The target was an RNA polymerase sigma-70 factor of the ECF subfamily from Peptostreptococcus, possibly a single domain of it.

Target sequence: MSFDDIYEKYFYRVYRFVNVRVMNHMDSEDIAVKIFEKIYRNLDTYSPEKGSLDVWIFTIARNEITSFFRTKKIQVVSMECISEINDSTSSPENIMETNIKNEKLYNAIGNLNDNERFAVSCKYGAGLTNIEIAELMGISSSNVGVVLFRSMKKLKKELEG

Starting nanobody, numbered sequentially along the chain: QVQLVESGGGLVQPGGSLRLSCAASGFKFRFYEMNWYRQVPGQGLEWVTSIGLAGSTSYADSVKGRFTVSRDNPKSTVSLQMNSLKPEDTGVYYCMARNFLDKSLQHWGQGTQVTVSS

Modelled complex:
Amino acid sequence: MSFDDIYEKYFYRVYRFVNVRVMNHMDSEDIAVKIFEKIYRNLDTYSPEKGSLDVWIFTIARNEITSFFRTKKIQVVSMECISEINDSTSSPENIMETNIKNEKLYNAIGNLNDNERFAVSCKYGAGLTNIEIAELMGISSSNVGVVLFRSMKKLKKELEG
Amino acid sequence: QVQLVESGGGLVQPGGSLRLSCAASGFKFRFYEMNWYRQVPGQGLEWVTSIGLAGSTSYADSVKGRFTVSRDNPKSTVSLQMNSLKPEDTGVYYCMARNFLDKSLQHWGQGTQVTVSS
């Protein structure tokens, strides 16, 4: 699979995955670009023995998001809460298509802890299976199910008021 | 052949509107950040707006709220809607594409004239 094929298949999935975590359209696009720069430079080192292509790509994405927050000297918890609130007026290209009022969704995501937010971004941003999420998180797939169930319950409660 | 072709320029009265278009060919449009620049008479080249790979936008302060940039990846076009035009907006408008992998790889259009005058 060529880099061009990977870019066409994954760019918007990676962008959505990043944006659930970062909650800022411009920063999310910059991070997505950096992820694809790393994919481009490292594609020759990928093999099926390292895991599925999906897991390989979203491992790079996870690492780049972590690097983004560390480089900006922003505490992950504080930045996620602040970014979620501050991004309510962002570009019309907001990728979260499940809610017309993105402000409520961003506030609801702010109530999730780091593990919950990561699992949600994997499942509903990147479209990963519970098995793939489990591999990324280093937990069992049944534990992924529990984390997602709690996350969706919290989100539903916040969105209903 | 790499090409960027601007169109839609012309003469308009103050307060009027124009829509510029830039048609791209000969390169992978989805790999490029798209930009509009203008050359105002008596001034140098001025950045106007950018639109990123996922559609995020940024604008120069002088055009915020009046100009809207958009892109259509299937058609390989970028558009600039210019509203509430002022005489200060007069100039030659250039489309520029910059590759996200190699930022020194840039393509420039030939420009289209916008004249705002009563």

Every structure and every effect on binding reported here came from computation rather than experiment.

## Round 1: position 101

Mutating L to F at position 101 brought a large predicted loss of binding relative to the starting design. This CDR3 leucine had rested against the target's F3, E37 and Y40, whereas the variant could not be placed reliably. A rigid ring may have been too bulky for a site that accommodated a flexible aliphatic chain. The leucine stayed.

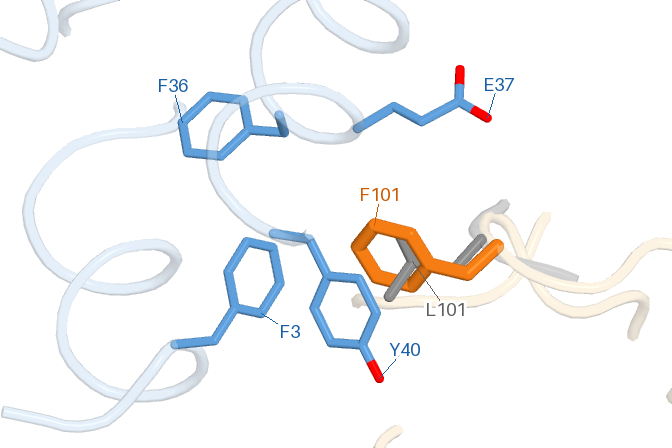
L to F at position 101 beside target F3, F36, E37 and Y40, with the old side chain gray, the new one orange and target residues blue. Dashes in these pictures mark polar contacts in a single prediction; the text follows the consensus of the predictions, so the two can differ.

## Round 2: position 100

F to Y at position 100 was tried, and modelled binding dropped. The CDR3 phenylalanine had sat among the target's F3, Y7, V33 and F36, and no dependable arrangement emerged with tyrosine. Burying a hydroxyl in such nonpolar surroundings is costly without a hydrogen-bond partner, which may explain the decline. The mutation was discarded.

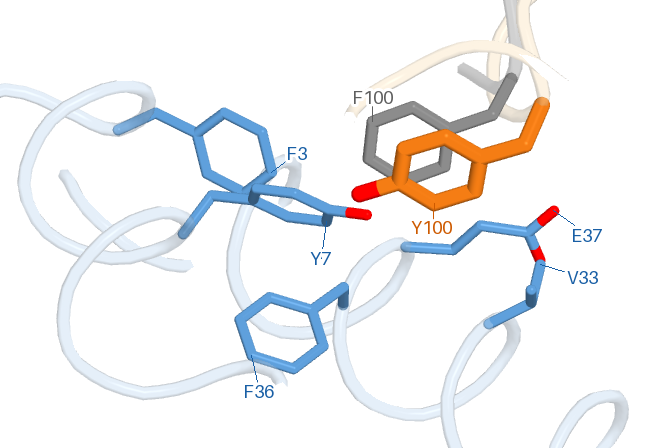
F to Y at position 100, with target F3, Y7, V33, F36 and E37.

## Round 3: position 57

With T to A at position 57, the interface was predicted to bind about as before. Both side chains at this CDR2 position only grazed the target's M26, so the threonine's hydroxyl and extra methyl apparently contributed little. The starting design remained the best design so far.

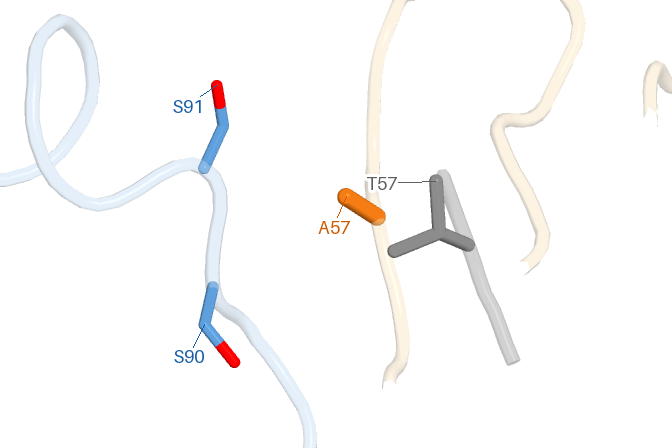
T to A at position 57, with target S90 and S91.

## Round 4: position 28

The computed outcome of K to Y at position 28 was a large loss. The CDR1 lysine had lain against the target's D4 and formed a salt bridge with it. Tyrosine has no positive charge to offer an aspartate, a plausible reason why the modelled complex became uncertain. The lysine was retained.

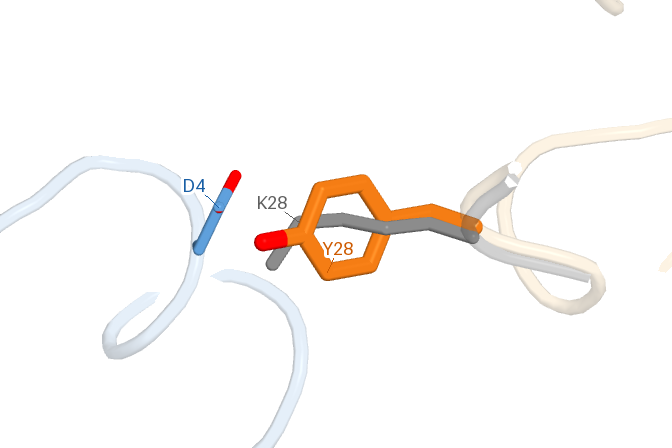
K to Y at position 28 near target D4, with the variant laid onto the earlier design's pose.

## Round 5: position 31

F to Y at position 31 gave a predicted gain over the best design so far. The CDR1 phenylalanine had touched the target's F3, D4 and Y7. Tyrosine preserved the contacts with F3 and Y7 and now hydrogen-bonded to D4. The hydroxyl that had fared poorly at binder position 100 apparently found a partner here, where aromatic surface adjoined an acidic group. This variant became the best design so far.

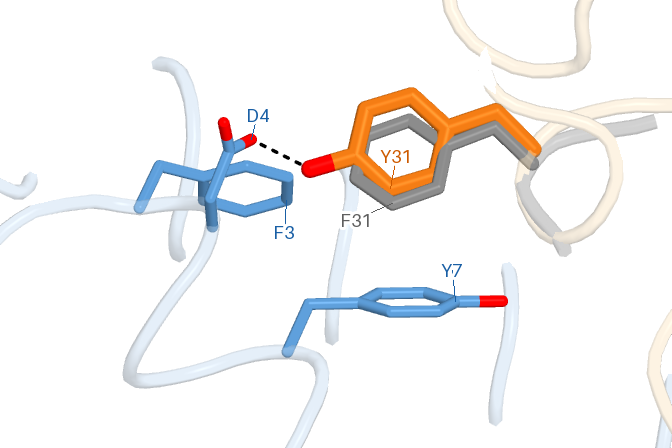
F to Y at position 31, with target F3, D4 and Y7.

## Round 6: position 54

When A to K at position 54 was tried, predicted binding fell sharply. The CDR2 alanine had nestled against the target's F11, Y15 and E29, with a backbone hydrogen bond to E29. Despite that nearby acid, the lysine variant had no trustworthy placement. The cost of pushing a charge toward aromatic surface perhaps outweighed any attraction, and the mutation was dropped.

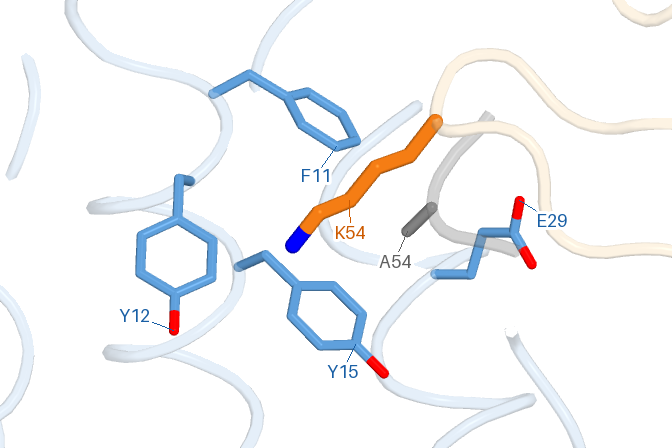
A to K at position 54, with target F11, Y12, Y15 and E29.

## Round 7: position 54

With A to F at position 54, the interface was predicted to bind better. The ring kept all of alanine's interactions, including the backbone hydrogen bond, and reached further to the target's A32, V33 and F36. It appeared to fill a hydrophobic space that a methyl group had left empty. Nearby, binder L53 lost touch with target Y7 and F11, while binder R30 came against F11. The variant, carrying Y31 and F54, became the best design so far.

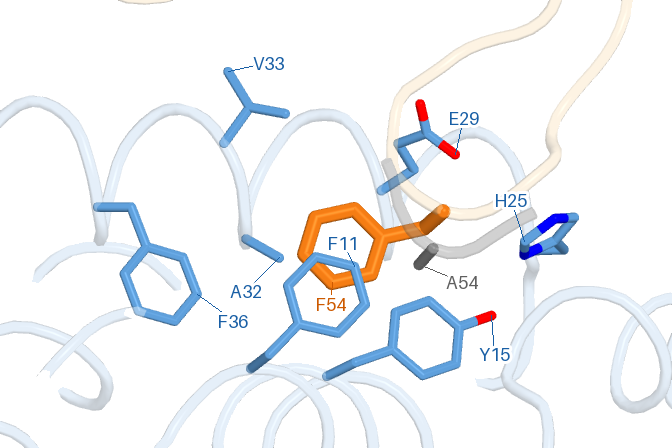
A to F at position 54, with target F11, Y15, H25, E29, A32, V33 and F36.

## Round 8: position 30

R to M at position 30 made no appreciable change to computed binding. Methionine preserved this CDR1 residue's backbone hydrogen bond to target Y7 and its contact with F11, but gave up the salt bridge to E8. Binder S56 also lost its contact with target M26 and a hydrogen bond to E29. The salt bridge seemed dispensable, perhaps because water competes well for such charges. Without a gain, arginine stayed.

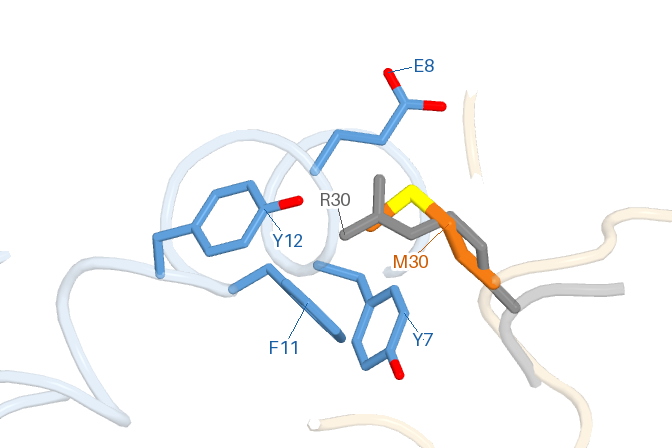
R to M at position 30, with target Y7, E8, F11 and Y12.

## Round 9: position 31

Y to T at position 31 produced a large predicted loss against the best design so far. Threonine still touched the target's Y7, but the contact with F3 and the hydrogen bond to D4 disappeared. A hydroxyl alone was evidently insufficient, probably because this short side chain could not carry it to the aspartate or cover the aromatic surface. Tyrosine was kept.

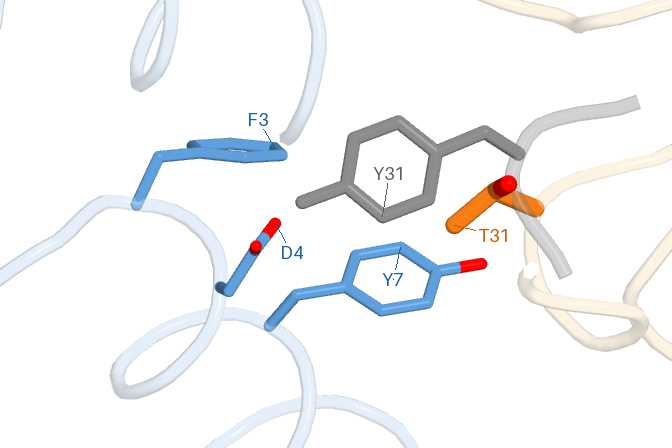
Y to T at position 31, with target F3, D4 and Y7.

## Round 10: position 57

T to A at position 57 was tried again, now alongside binder Y31 and F54, and modelled binding held steady. Neither threonine nor alanine made a lasting contact with the target, consistent with a position outside the working interface. The mutation was not adopted.

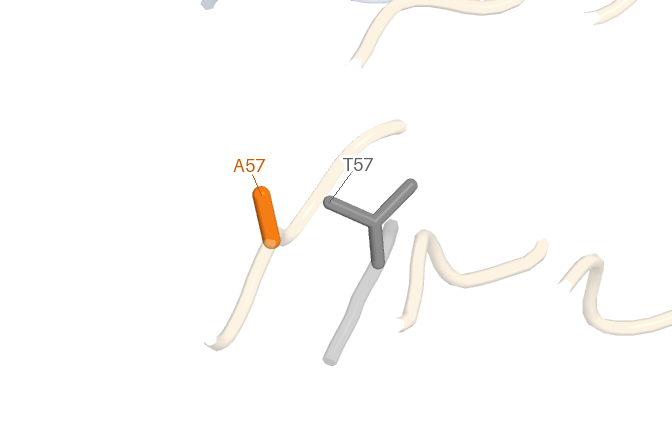
T to A at position 57, with no target residue close enough to be drawn.

## Round 11: position 54

With F to V at position 54, the interface was predicted to bind far worse. Valine touched the target's F11, Y12, Y15 and E29, but lost A32, V33, F36 and the backbone hydrogen bond to E29. Binder L53 replaced binder R30 against target F11, and binder F100 parted from target E37. The short, branched side chain seemed unable to fill the ring's space, and phenylalanine remained.

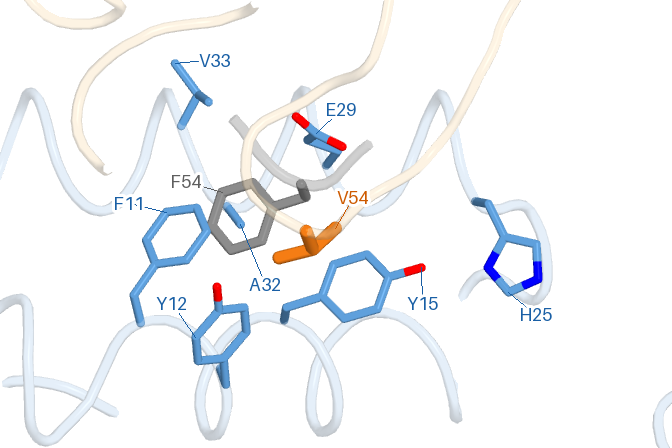
F to V at position 54, with target F11, Y12, Y15, H25, E29, A32 and V33.

## Round 12: position 101

The computed outcome of L to F at position 101, repeated on the best design so far, was again a large loss. Leucine had still been lying against the target's F3, E37 and Y40, and the variant again lacked a credible docking. The mutations adopted elsewhere had apparently made no room for a ring here, so leucine was kept.

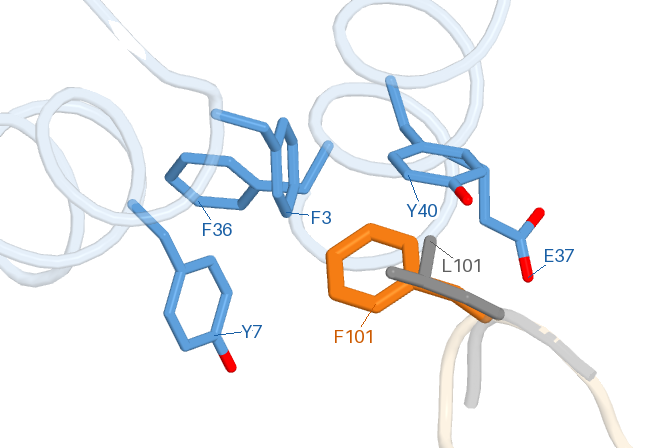
L to F at position 101 near target F3, Y7, F36, E37 and Y40, with the variant laid onto the earlier design's pose.

## Round 13: position 54

F to L at position 54 led to a large predicted loss and was set aside. Leucine contacted the same target residues as valine had, likewise missing A32, V33 and F36. Binder R30 also left target F11, and binder S56 lost its packing against target E29. Unlike valine, leucine preserved the backbone hydrogen bond to E29, so the missing reach of the ring was the likelier cause of both losses.

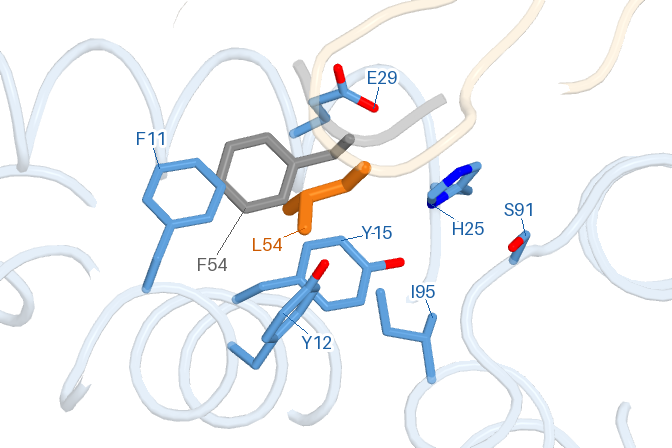
F to L at position 54, with target F11, Y12, Y15, H25, E29, S91 and I95.

## Round 14: position 100

F to H at position 100 was tried, and modelled binding dropped steeply. In the best design so far, this phenylalanine lay against the target's Y7, F36 and E37. Histidine touched Y7 and V33 and hydrogen-bonded to Y7, but the nanobody shifted. Binder F54 lost target V33 and F36, while binder L53 gained target F11. The new hydrogen bond apparently could not repay the lost nonpolar packing, and phenylalanine stayed.

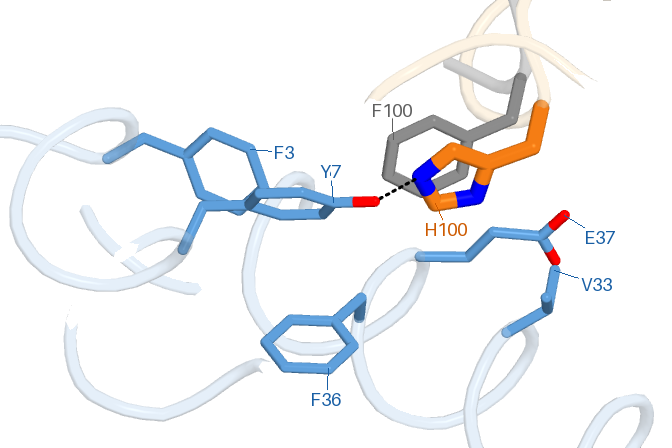
F to H at position 100, with target F3, Y7, V33, F36 and E37.

## Round 15: position 31

With Y to L at position 31, the interface was predicted to bind much worse. Like threonine, leucine held only the target's Y7, losing F3 and the hydrogen bond to D4. Binder S56 also lost its contact and backbone hydrogen bond with target H25. Hydrophobicity alone did not seem to replace a ring tipped with a hydroxyl, and tyrosine was retained.

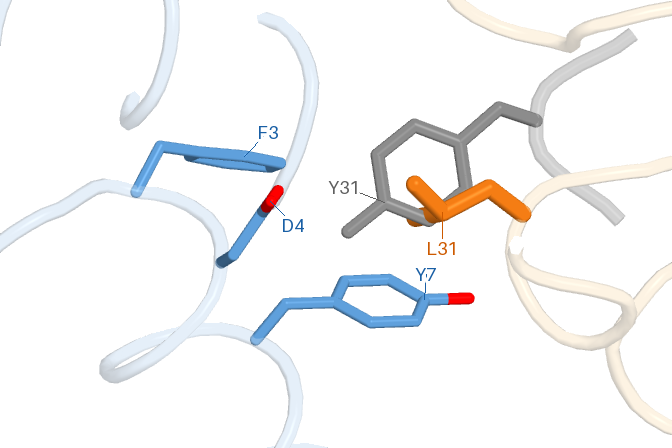
Y to L at position 31, with target F3, D4 and Y7.

## Round 16: position 100

The computed outcome of F to I at position 100 was a large loss. Isoleucine touched only the target's V33, giving up Y7, F36 and E37. As with histidine, binder F54 lost target V33 and F36, suggesting that the binder's F100 ring helped keep F54 seated. Since isoleucine is also nonpolar, shape probably mattered as well as polarity. The mutation was discarded.

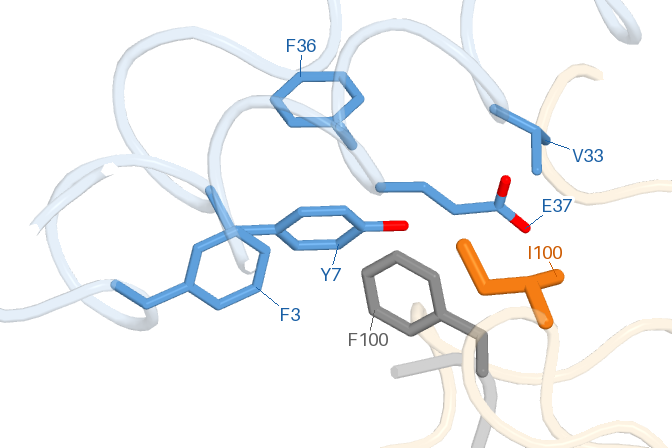
F to I at position 100, with target F3, Y7, V33, F36 and E37.

## Round 17: position 30

R to L at position 30 gave predicted binding on a par with the best design so far. Leucine kept the backbone hydrogen bond to target Y7 and leaned against Y7 and F11, without the salt bridge to E8. Binder L53 gained target F11, while binder S56 lost its packing against target H25. As with methionine, the charge appeared optional, though arginine was carried forward.

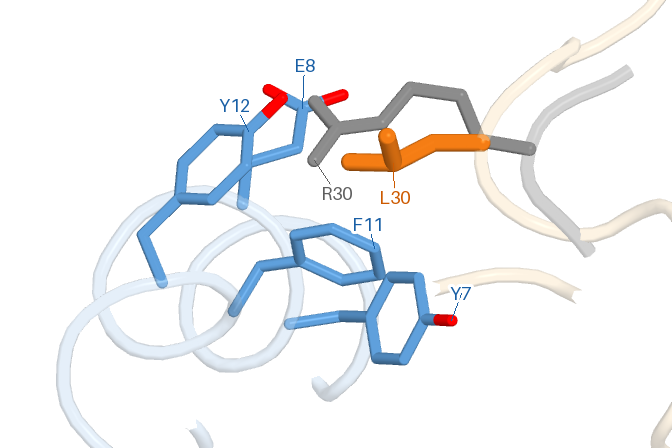
R to L at position 30, with target Y7, E8, F11 and Y12.

## Round 18: position 100

F to Y at position 100 was tried once more, and modelled binding fell heavily. Phenylalanine had rested against the target's Y7, F36 and E37, whereas the tyrosine variant again could not be positioned with confidence. The site seemed to lack either room or a suitable partner for the hydroxyl, and phenylalanine stayed.

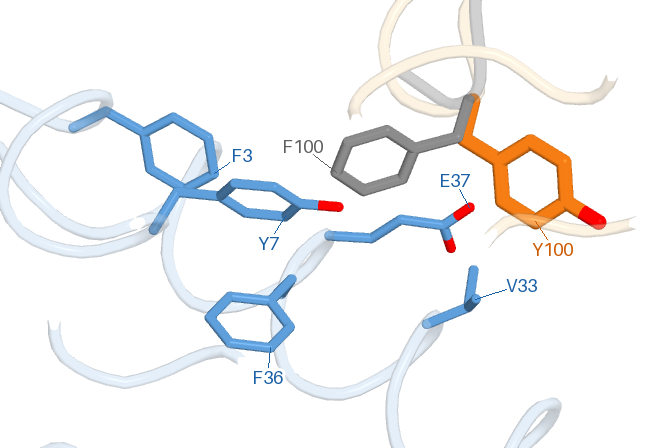
F to Y at position 100, with target F3, Y7, V33, F36 and E37.

## The final design

The best design overall carried F to Y at position 31 and A to F at position 54. It was predicted to bind far better than the starting nanobody, and its modelled interface was moderately confident.

Final sequence: QVQLVESGGGLVQPGGSLRLSCAASGFKFRYYEMNWYRQVPGQGLEWVTSIGLFGSTSYADSVKGRFTVSRDNPKSTVSLQMNSLKPEDTGVYYCMARNFLDKSLQHWGQGTQVTVSS

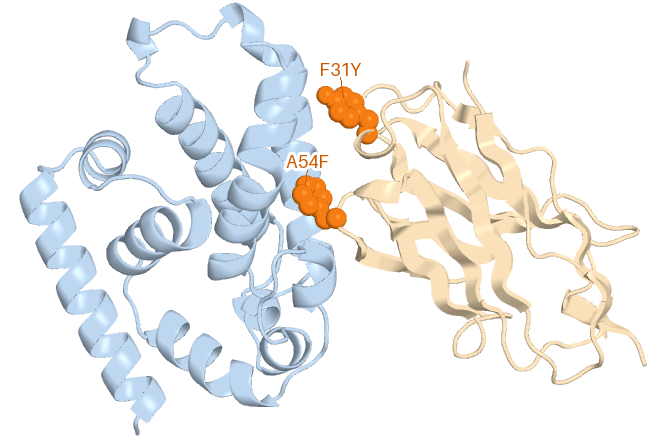
The whole final complex, with the target pale blue, the binder pale orange and the side chains that differ from the start as orange spheres.

## What the target wanted from a binder

The predictions favored aromatic rings matched to a helical surface of aromatic and acidic residues. Binder position 31 did best with tyrosine, covering target F3 and Y7 while hydrogen-bonding to D4. Position 54 did best with phenylalanine, reaching from target F11 and Y15 to A32, V33 and F36. Position 100 favored phenylalanine against target Y7, F36 and E37, and position 101 favored leucine against target F3, E37 and Y40.

Among polar contacts, the predictions supported keeping binder K28 opposite target D4, though only one replacement was tried. The backbone of binder residues 53 to 56 hydrogen-bonded to target E29 in the final model. Binder position 30 tolerated methionine or leucine, and position 57 tolerated alanine.

The predictions argued against smaller nonaromatic side chains at binder positions 31, 54 and 100, lysine at 54, a polar ring at 100, and an aromatic ring at 28 or 101.